Client: The target is an ATP-binding protein from Actinomycetes: MMSPMDITIGFADNTRELSIENVAGGEEVKAAISQKLAAGEGVIELSDGAGQEYQINAAKVAYVRTGNNADRKVGFFA

The starting antibody Fv, with each chain numbered sequentially, is: VH: EVQLQQSGPELVKPGASVKISCKASGYTFKDMDINWVKQSPEKSLEWIGEMVIELDMLTYNQNFKAKATLTVDQSSSTAYMQLKSLTSEDSAVYYCARMYFDEDAGGSRAFDVWGTGTTVTVSS VL: DIQMTQSPASLSASVGATVTITCRTSENVKKYLAWYQQRQGKSPQLLVYAASKLADGVPSRFSGSGSGTQYSLKINSLQSEDVARYYCQHDYSLPWTFGGGTQLEIK

Computed backbone of the complex, before any changes:
């Protein structure tokens, strides 16, 4: 059974965070993200629970957090 | 004066592709996100996707992720949207729009500047 | 997706009147709501965001209000240049969605 998770992405040299709700795929998605971050290049592709597609430049990512956030808005916050 | 100047109208055959341009002026292009919106008689206004230029990041509406490709050329301050495999349902006016973000209003977003619009007509 | 229902679909009023356009949302958008004006043949223009904040350069006869699932755009002292189609849009969660529009005419 898949357990959807919320993902927060922080970026290098930018204070904005990207929040993505209800990402399916659990551990497989975490592994894919880790692989792209370790490479420091390429595109991280994610879909939220409503099916919106996100394409994120791995070279710009500073950190990724997983787990449910109290933040109620998806997309970028300053 | 902030402006988003879009390319002119397109008349195309079914199955073709078009690439719409949106040239920004009057502000620092990478500082503000560019969104694309479809206006059709059947569905009014629909959000297509967003390009966060500074971060080279894309977000697509589920309904448009197989239809639209968003790109930018930062050197010319121009955003592009390519629409592929056109059908009559793609006939619409397409807008680019700049995202205004108000941190003091709880991070509210709104499209404060809209492009001039590009009419795409897919012939039958 | 959050459904946005505008009412009325169209209305007609005299110059100087006060009109109100409403937008009902299928879930609480917590005041993450904007209003746009589109005159015939023109691009949309932002009027109000964050439910009640007036965009720069918008006449003070426009005002927005509401909370939860019900929001309103009010136009006081209606002018002939206010003939347009008005749209609500939420920015609470993706995808952002728009109402179907309200056509305003002068009688």

Consultant: All structures and binding effects discussed here are computed, and none is a laboratory measurement.

Client: What does VH L55G do? Leu55, in CDR-H2, rests against target Phe11, Asn14 and Phe76.

Consultant: Predicted affinity decreases sharply, and no reliable binding mode emerges. Glycine has no side chain to cover the two aromatic rings, and it probably loosens the loop as well. Leucine stays.

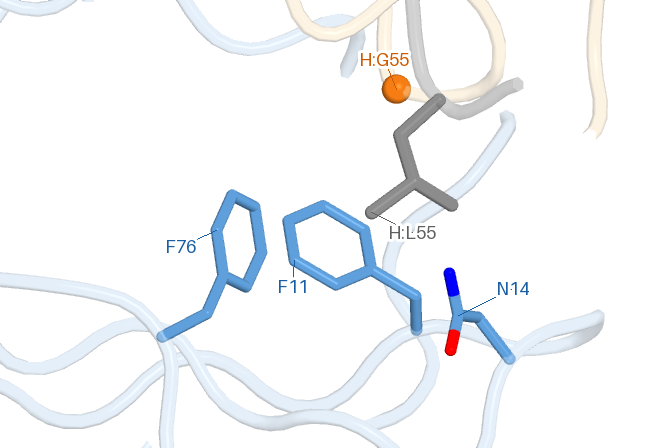
VH L55G beside target Phe11, Asn14 and Phe76, with the old side chain gray, the new residue orange and the target's residues blue. Each close-up shows one of several predicted models, with close polar atoms joined by dashes; a bond that most other predictions lack is treated as absent in the text.

Client: How about VL D91E? Asp91, in CDR-L3, makes a salt bridge and a backbone hydrogen bond with target Lys73.

Consultant: The variant comes out about level with the starting design, which is kept. Glutamate retains the salt bridge without the hydrogen bond, suggesting that either acid can serve here.

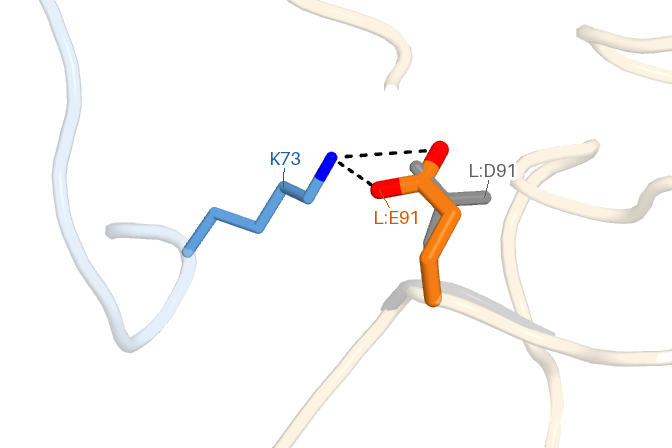
VL D91E with target Lys73.

Client: And VH V52M/T59A/R109F? Val52 touches target Phe76, and Thr59 touches target Tyr54. Arg109, in CDR-H3, leans on target Phe76 and hydrogen-bonds to its backbone, but lies near the target's positive Arg16 and Lys73.

Consultant: This falls far behind in the prediction, with no dependable model of the complex. Any relief of charge repulsion seems outweighed, perhaps by disturbed packing around the target's aromatic rings. The three mutations cannot be judged separately.

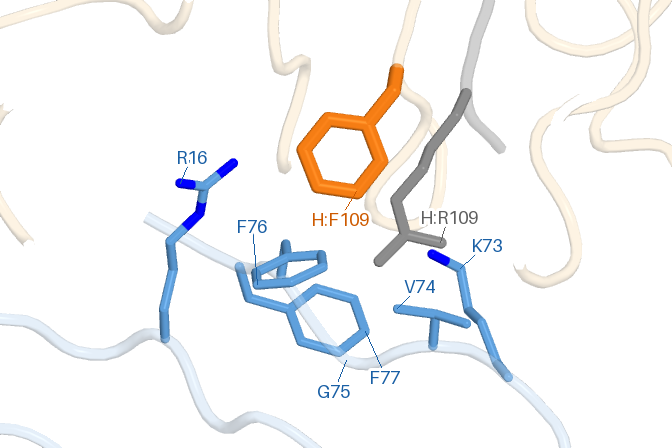
VH R109F among target Arg16, Lys73, Phe76 and their neighbors.

Client: What about VH L55M, at the leucine that meets target Phe11, Asn14 and Phe76?

Consultant: It is predicted to bind more weakly. Methionine reaches the same partners, although VH Glu103 loses touch with target Ala78. The local contacts do not explain the drop, but branched leucine may fit more snugly than a flexible, unbranched chain.

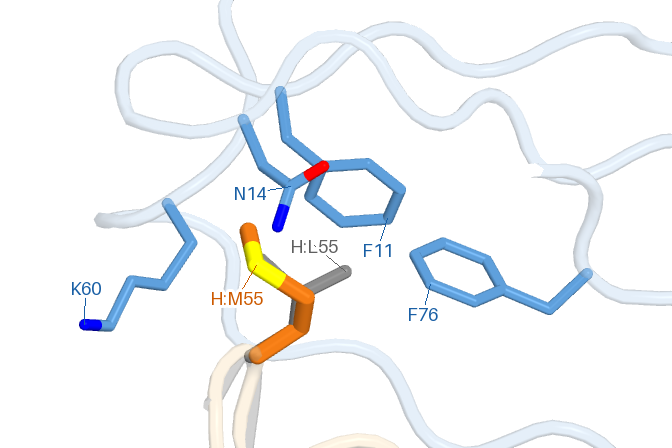
VH L55M with target Phe11, Asn14, Lys60 and Phe76.

Client: Suppose VH D33N/E103Y is paired with VL Y32F. VH Asp33 forms a salt bridge with target Arg16, VH Glu103 touches target Ala78, and VL Tyr32 lies against target Lys73.

Consultant: The set is computed to be strongly unfavorable, and the antibody cannot be placed with confidence. Neutral asparagine cannot make the salt bridge, which is one plausible cause, though the other mutations may contribute.

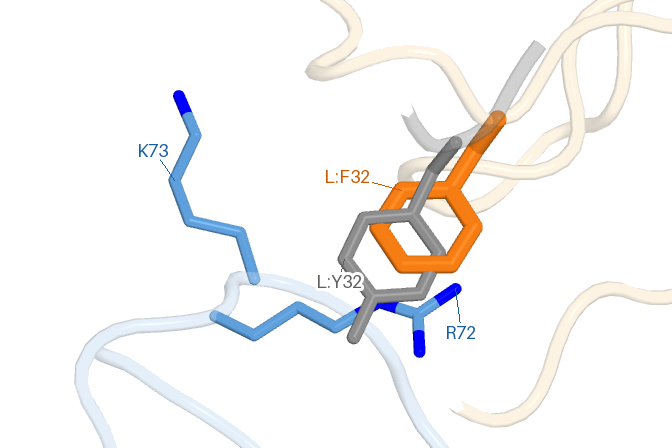
VL Y32F near target Arg72 and Lys73.

Client: How does VH L55R/L58Q with VL D91Y fare? VH Leu55 covers target Phe11 and Phe76, VH Leu58 has packing and backbone pairing with target Gln55, and VL Asp91 pairs with target Lys73.

Consultant: Predicted affinity decreases greatly, leaving no trustworthy structure. Arginine brings a charge to a largely nonpolar patch, while tyrosine removes the charge facing the target's lysine. Either could be costly.

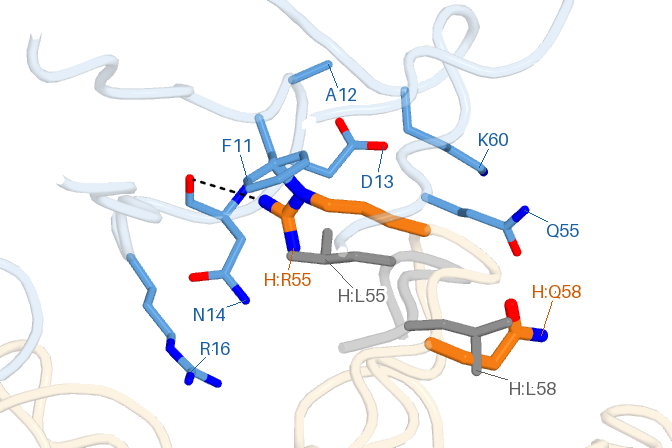
VH L55R/L58Q with target residues including Phe11, Asn14, Arg16 and Gln55.

Client: What happens with VH M57V? Met57, in CDR-H2, sits against target Leu18, Ile56 and Phe76.

Consultant: It comes out ahead in the prediction and becomes the current lead. Valine keeps target Ile56 and Phe76 and trades Leu18 for Phe11, while VH Leu55 gains contact with target Arg16. Elsewhere, VH Glu103 and Arg109 lose their packing, and VL Asp91 loses its backbone bond to target Lys73. Beta-branched valine favors an extended backbone, so it may steady the stretch of VH that pairs with the target's strand.

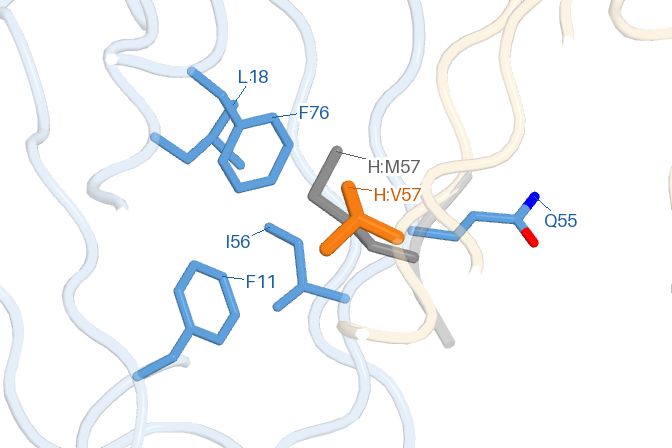
VH M57V amid target Phe11, Leu18, Ile56 and Phe76.

Client: On that background, what of VH L55Q/V57S/T59V? Leu55 and Val57 share target Phe11 and Phe76, and Thr59 meets target Tyr54.

Consultant: This is predicted to bind more weakly than the current lead. VH Gln55 still touches target Phe11 and hydrogen-bonds to target Arg16, VH Ser57 bonds to the backbone of target Asn57, and VH Val59 contacts target Gln52 and Tyr54. VH Lys65 also gains a salt bridge with target Glu53. The new polar links apparently fail to repay the lost packing against target Ile56 and Phe76.

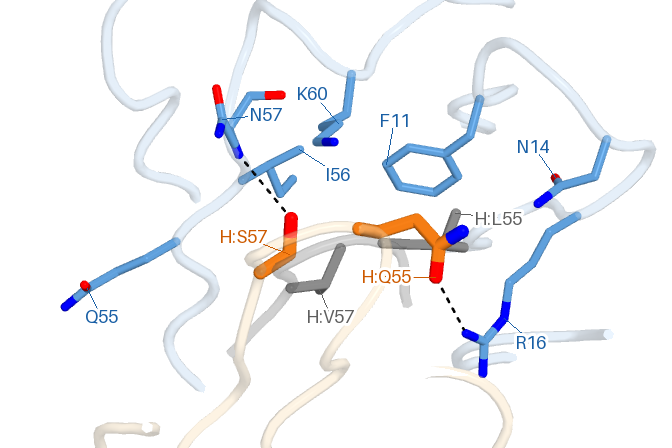
VH L55Q/V57S with target residues including Phe11, Arg16, Ile56 and Asn57.

Client: Consider VH D33N/G106Y with VL L94F. VH Asp33 pairs with target Arg16, VH Gly106 grazes target Lys73, and VL Leu94 rests on target Tyr54.

Consultant: It lands far behind in the prediction, without a credible bound arrangement. Removing a salt bridge while adding two bulky rings may be more than the interface can absorb.

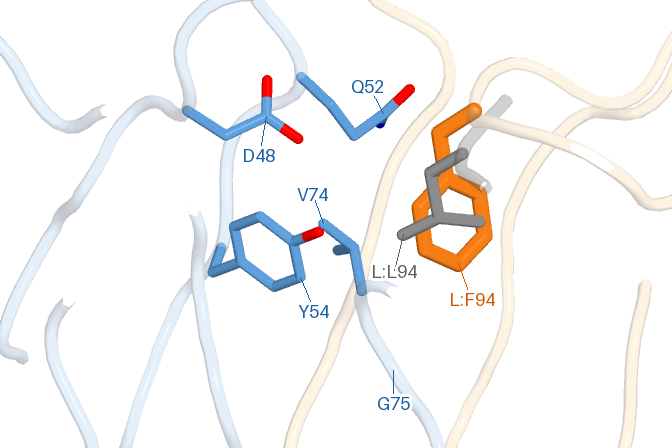
VL L94F near target Gln52, Tyr54 and Val74.

Client: And VH G106E alone, at that CDR-H3 glycine skimming target Lys73?

Consultant: Predicted affinity is essentially unchanged, so glycine stays. Glutamate finds no lasting partner on the target. A nearby lysine does not guarantee a salt bridge, perhaps because both side chains can remain in water.

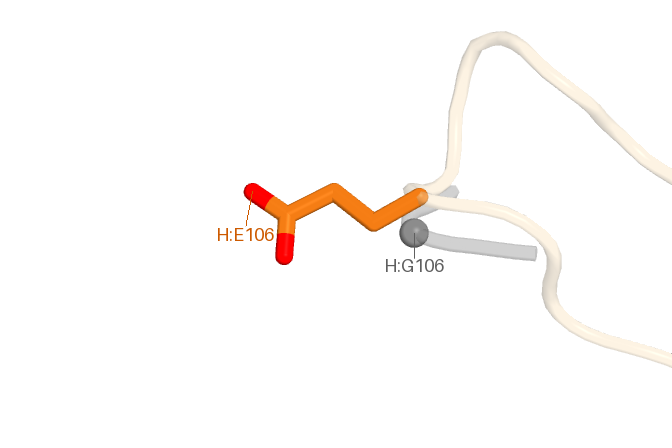
VH G106E, with no target residue close enough to be drawn.

Client: What does VL D91H/Y92Q/P95I do? In the current lead, Asp91 has a backbone hydrogen bond with target Arg72, Tyr92 brushes target Val74, and Pro95 lies against target Gln52.

Consultant: It is computed to be unfavorable. VL His91 and Gln92 hold no stable contact, and VL Ile95 meets target Ala50 instead. A backbone hydrogen bond with target Gln52 appears at VL Leu94 but disappears at VH Gln62. Losing proline's rigidity may reshape CDR-L3, although that mutation is not isolated.

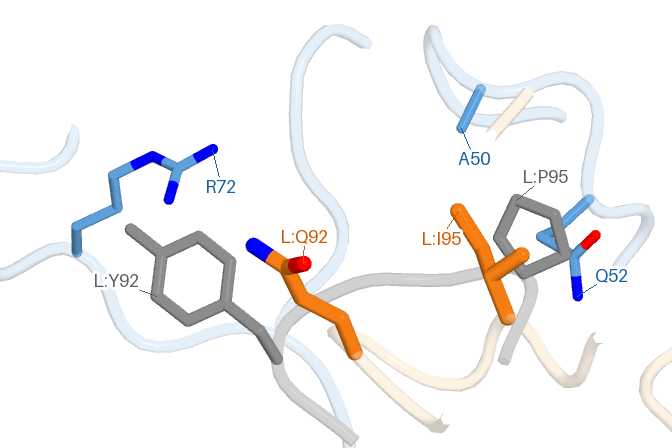
VL Y92Q/P95I with target Ala50, Gln52 and Arg72.

Client: How about VH D33N/L58I with VL L94F? The original residues engage target Arg16, Gln55 and Tyr54, respectively.

Consultant: Predicted affinity decreases. VH Asn33 has no steady partner, and VH Leu55 also lets go of target Arg16. VH Ile58 keeps the backbone bond with target Gln55, while the packing there passes to VH Tyr60. VL Phe94 meets target Val74 rather than Tyr54. Every variant with VH D33N trails, which suggests that the salt bridge matters, but other mutations always accompany it.

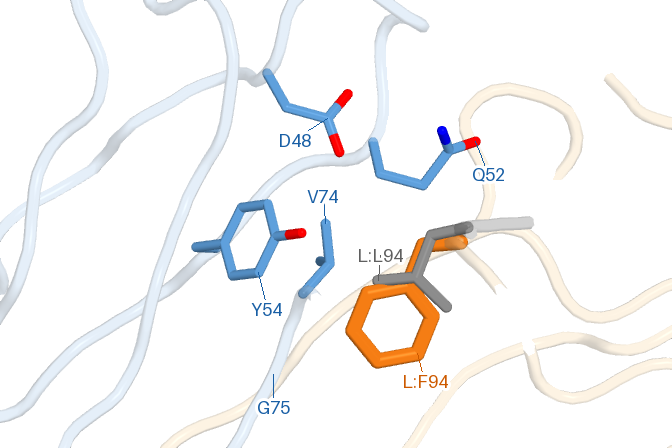
VL L94F with target Asp48, Gln52, Tyr54, Val74 and Gly75.

Client: What about VH F101M with VL S93T/L94Y? VH Phe101 contacts target Ala78, VL Ser93 just reaches target Val74, and VL Leu94 sits on target Tyr54.

Consultant: The prediction is roughly a tie, and the current lead stands. VH Met101 only grazes target Ala78, VL Thr93 meets target Lys73, and VL Tyr94 stays on target Tyr54. These positions seem fairly tolerant, unless gains and losses cancel.

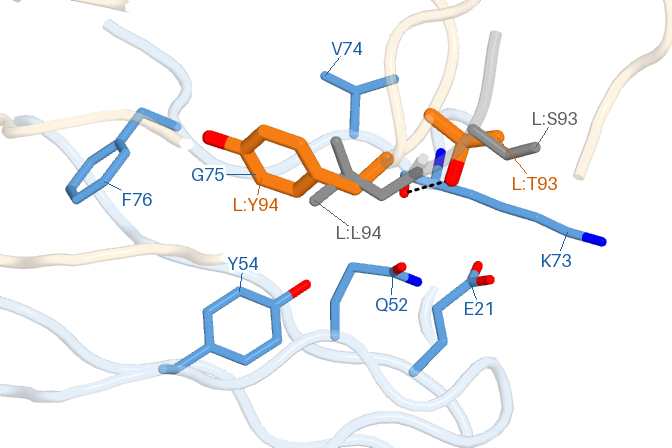
VL S93T/L94Y with target residues including Tyr54, Lys73 and Val74.

Client: And VH G106F/R109L with VL P95E? VH Gly106 lightly touches target Lys73, VH Arg109 bonds to the backbone of target Phe76, and VL Pro95 contacts target Gln52.

Consultant: This is predicted to bind much more weakly, and its placement is too uncertain to read contacts from. Leucine's side chain cannot donate arginine's hydrogen bond, and replacing proline may loosen CDR-L3, but the cause is unresolved.

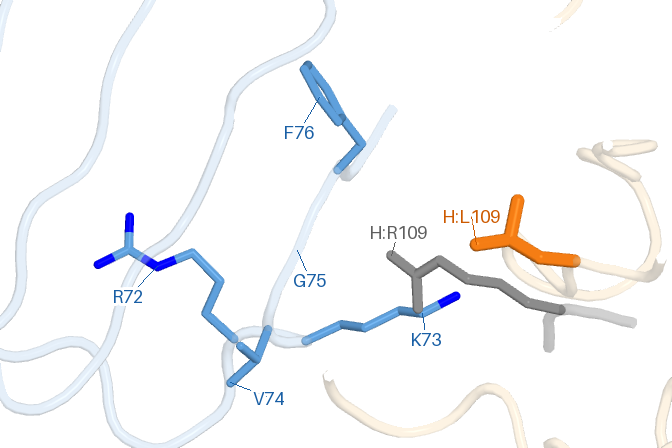
VH R109L beside the target stretch from Arg72 to Phe76.

Client: How does VH D31K/F101I with VL W96L compare? VH Asp31 has no persistent target contact, VH Phe101 touches target Ala78, and VL Trp96 lies against target Val74.

Consultant: Predicted affinity increases, making this the current lead. VH Lys31 and VL Leu96 make no lasting contact, and VH Ile101 merely brushes target Arg16. However, VH Asp56 gains a backbone-to-backbone hydrogen bond with target Asn57. Trimming two large aromatics might let CDR-H2 settle along the target's strand, though no single mutation can take the credit.

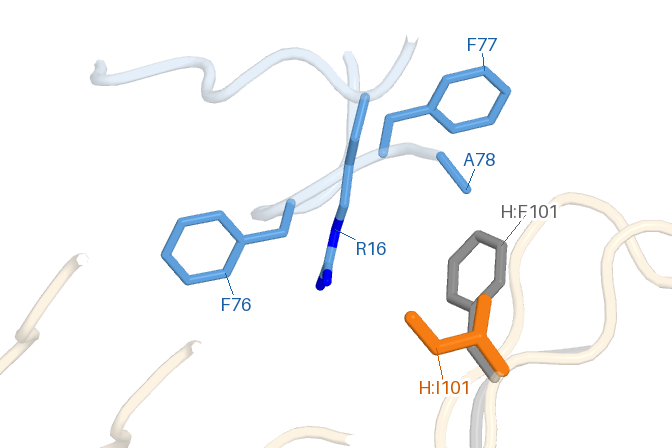
VH F101I with target Arg16, Phe76, Phe77 and Ala78.

Client: What does VH V52Y do from there? Val52 rests against target Phe76.

Consultant: It comes out behind in the prediction, so valine stays. Tyrosine contacts target Phe77 instead, probably because its ring is too large for the space that valine fills.

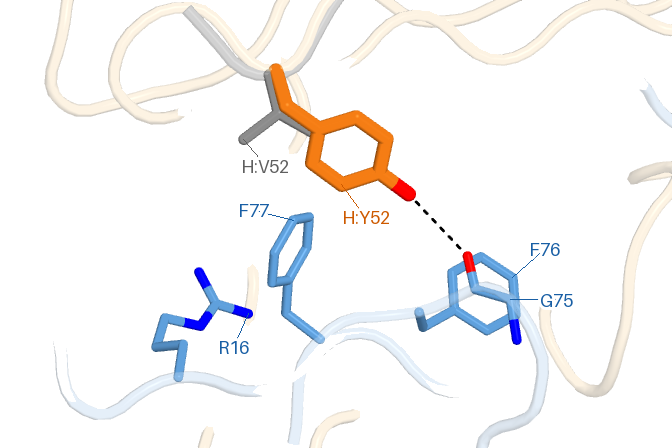
VH V52Y with target Arg16, Gly75, Phe76 and Phe77.

Client: Which design is best overall?

Consultant: The one carrying VH D31K/M57V/F101I and VL W96L. It is far ahead of the start in the prediction and has a confidently modelled interface. Its sequence is: VH: EVQLQQSGPELVKPGASVKISCKASGYTFKKMDINWVKQSPEKSLEWIGEMVIELDVLTYNQNFKAKATLTVDQSSSTAYMQLKSLTSEDSAVYYCARMYIDEDAGGSRAFDVWGTGTTVTVSS VL: DIQMTQSPASLSASVGATVTITCRTSENVKKYLAWYQQRQGKSPQLLVYAASKLADGVPSRFSGSGSGTQYSLKINSLQSEDVARYYCQHDYSLPLTFGGGTQLEIK

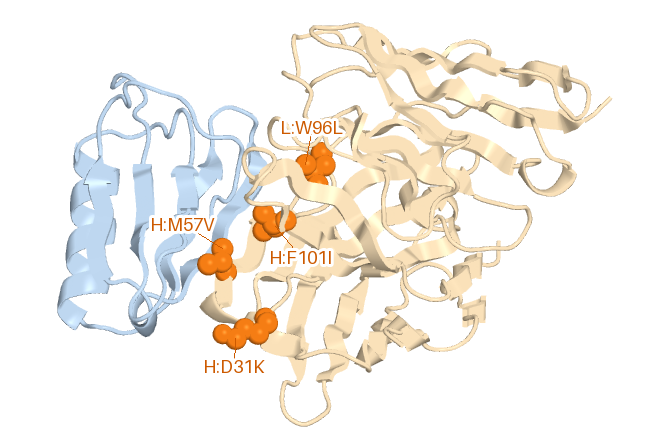
The whole final complex, with the target pale blue, the binder pale orange and the side chains that differ from the start as orange spheres.

Client: So what does this target want from a binder?

Consultant: The predictions favor backbone pairing along its strand, with VH Asp56, Leu58 and Tyr60 bonded to target Asn57, Gln55 and Glu53. Alongside, they favor branched, nonpolar side chains over target Phe11, Ile56 and Phe76: valine at VH 52 and 57, and leucine at VH 55. An acid at VH 33 facing target Arg16 appears worth keeping, as do VH Thr59 and VL Leu94 against target Tyr54 and VL Pro95 against target Gln52, though that evidence comes from combined mutations. Aliphatic residues at VH 101 and VL 96 are favored as a set with VH Lys31.

The predictions disfavor glycine or methionine at VH 55, tyrosine at VH 52, and the combinations that make VH 55 or 57 polar or replace VH Arg109. Added polar contacts seem a poor trade when they cost the nonpolar packing of CDR-H2.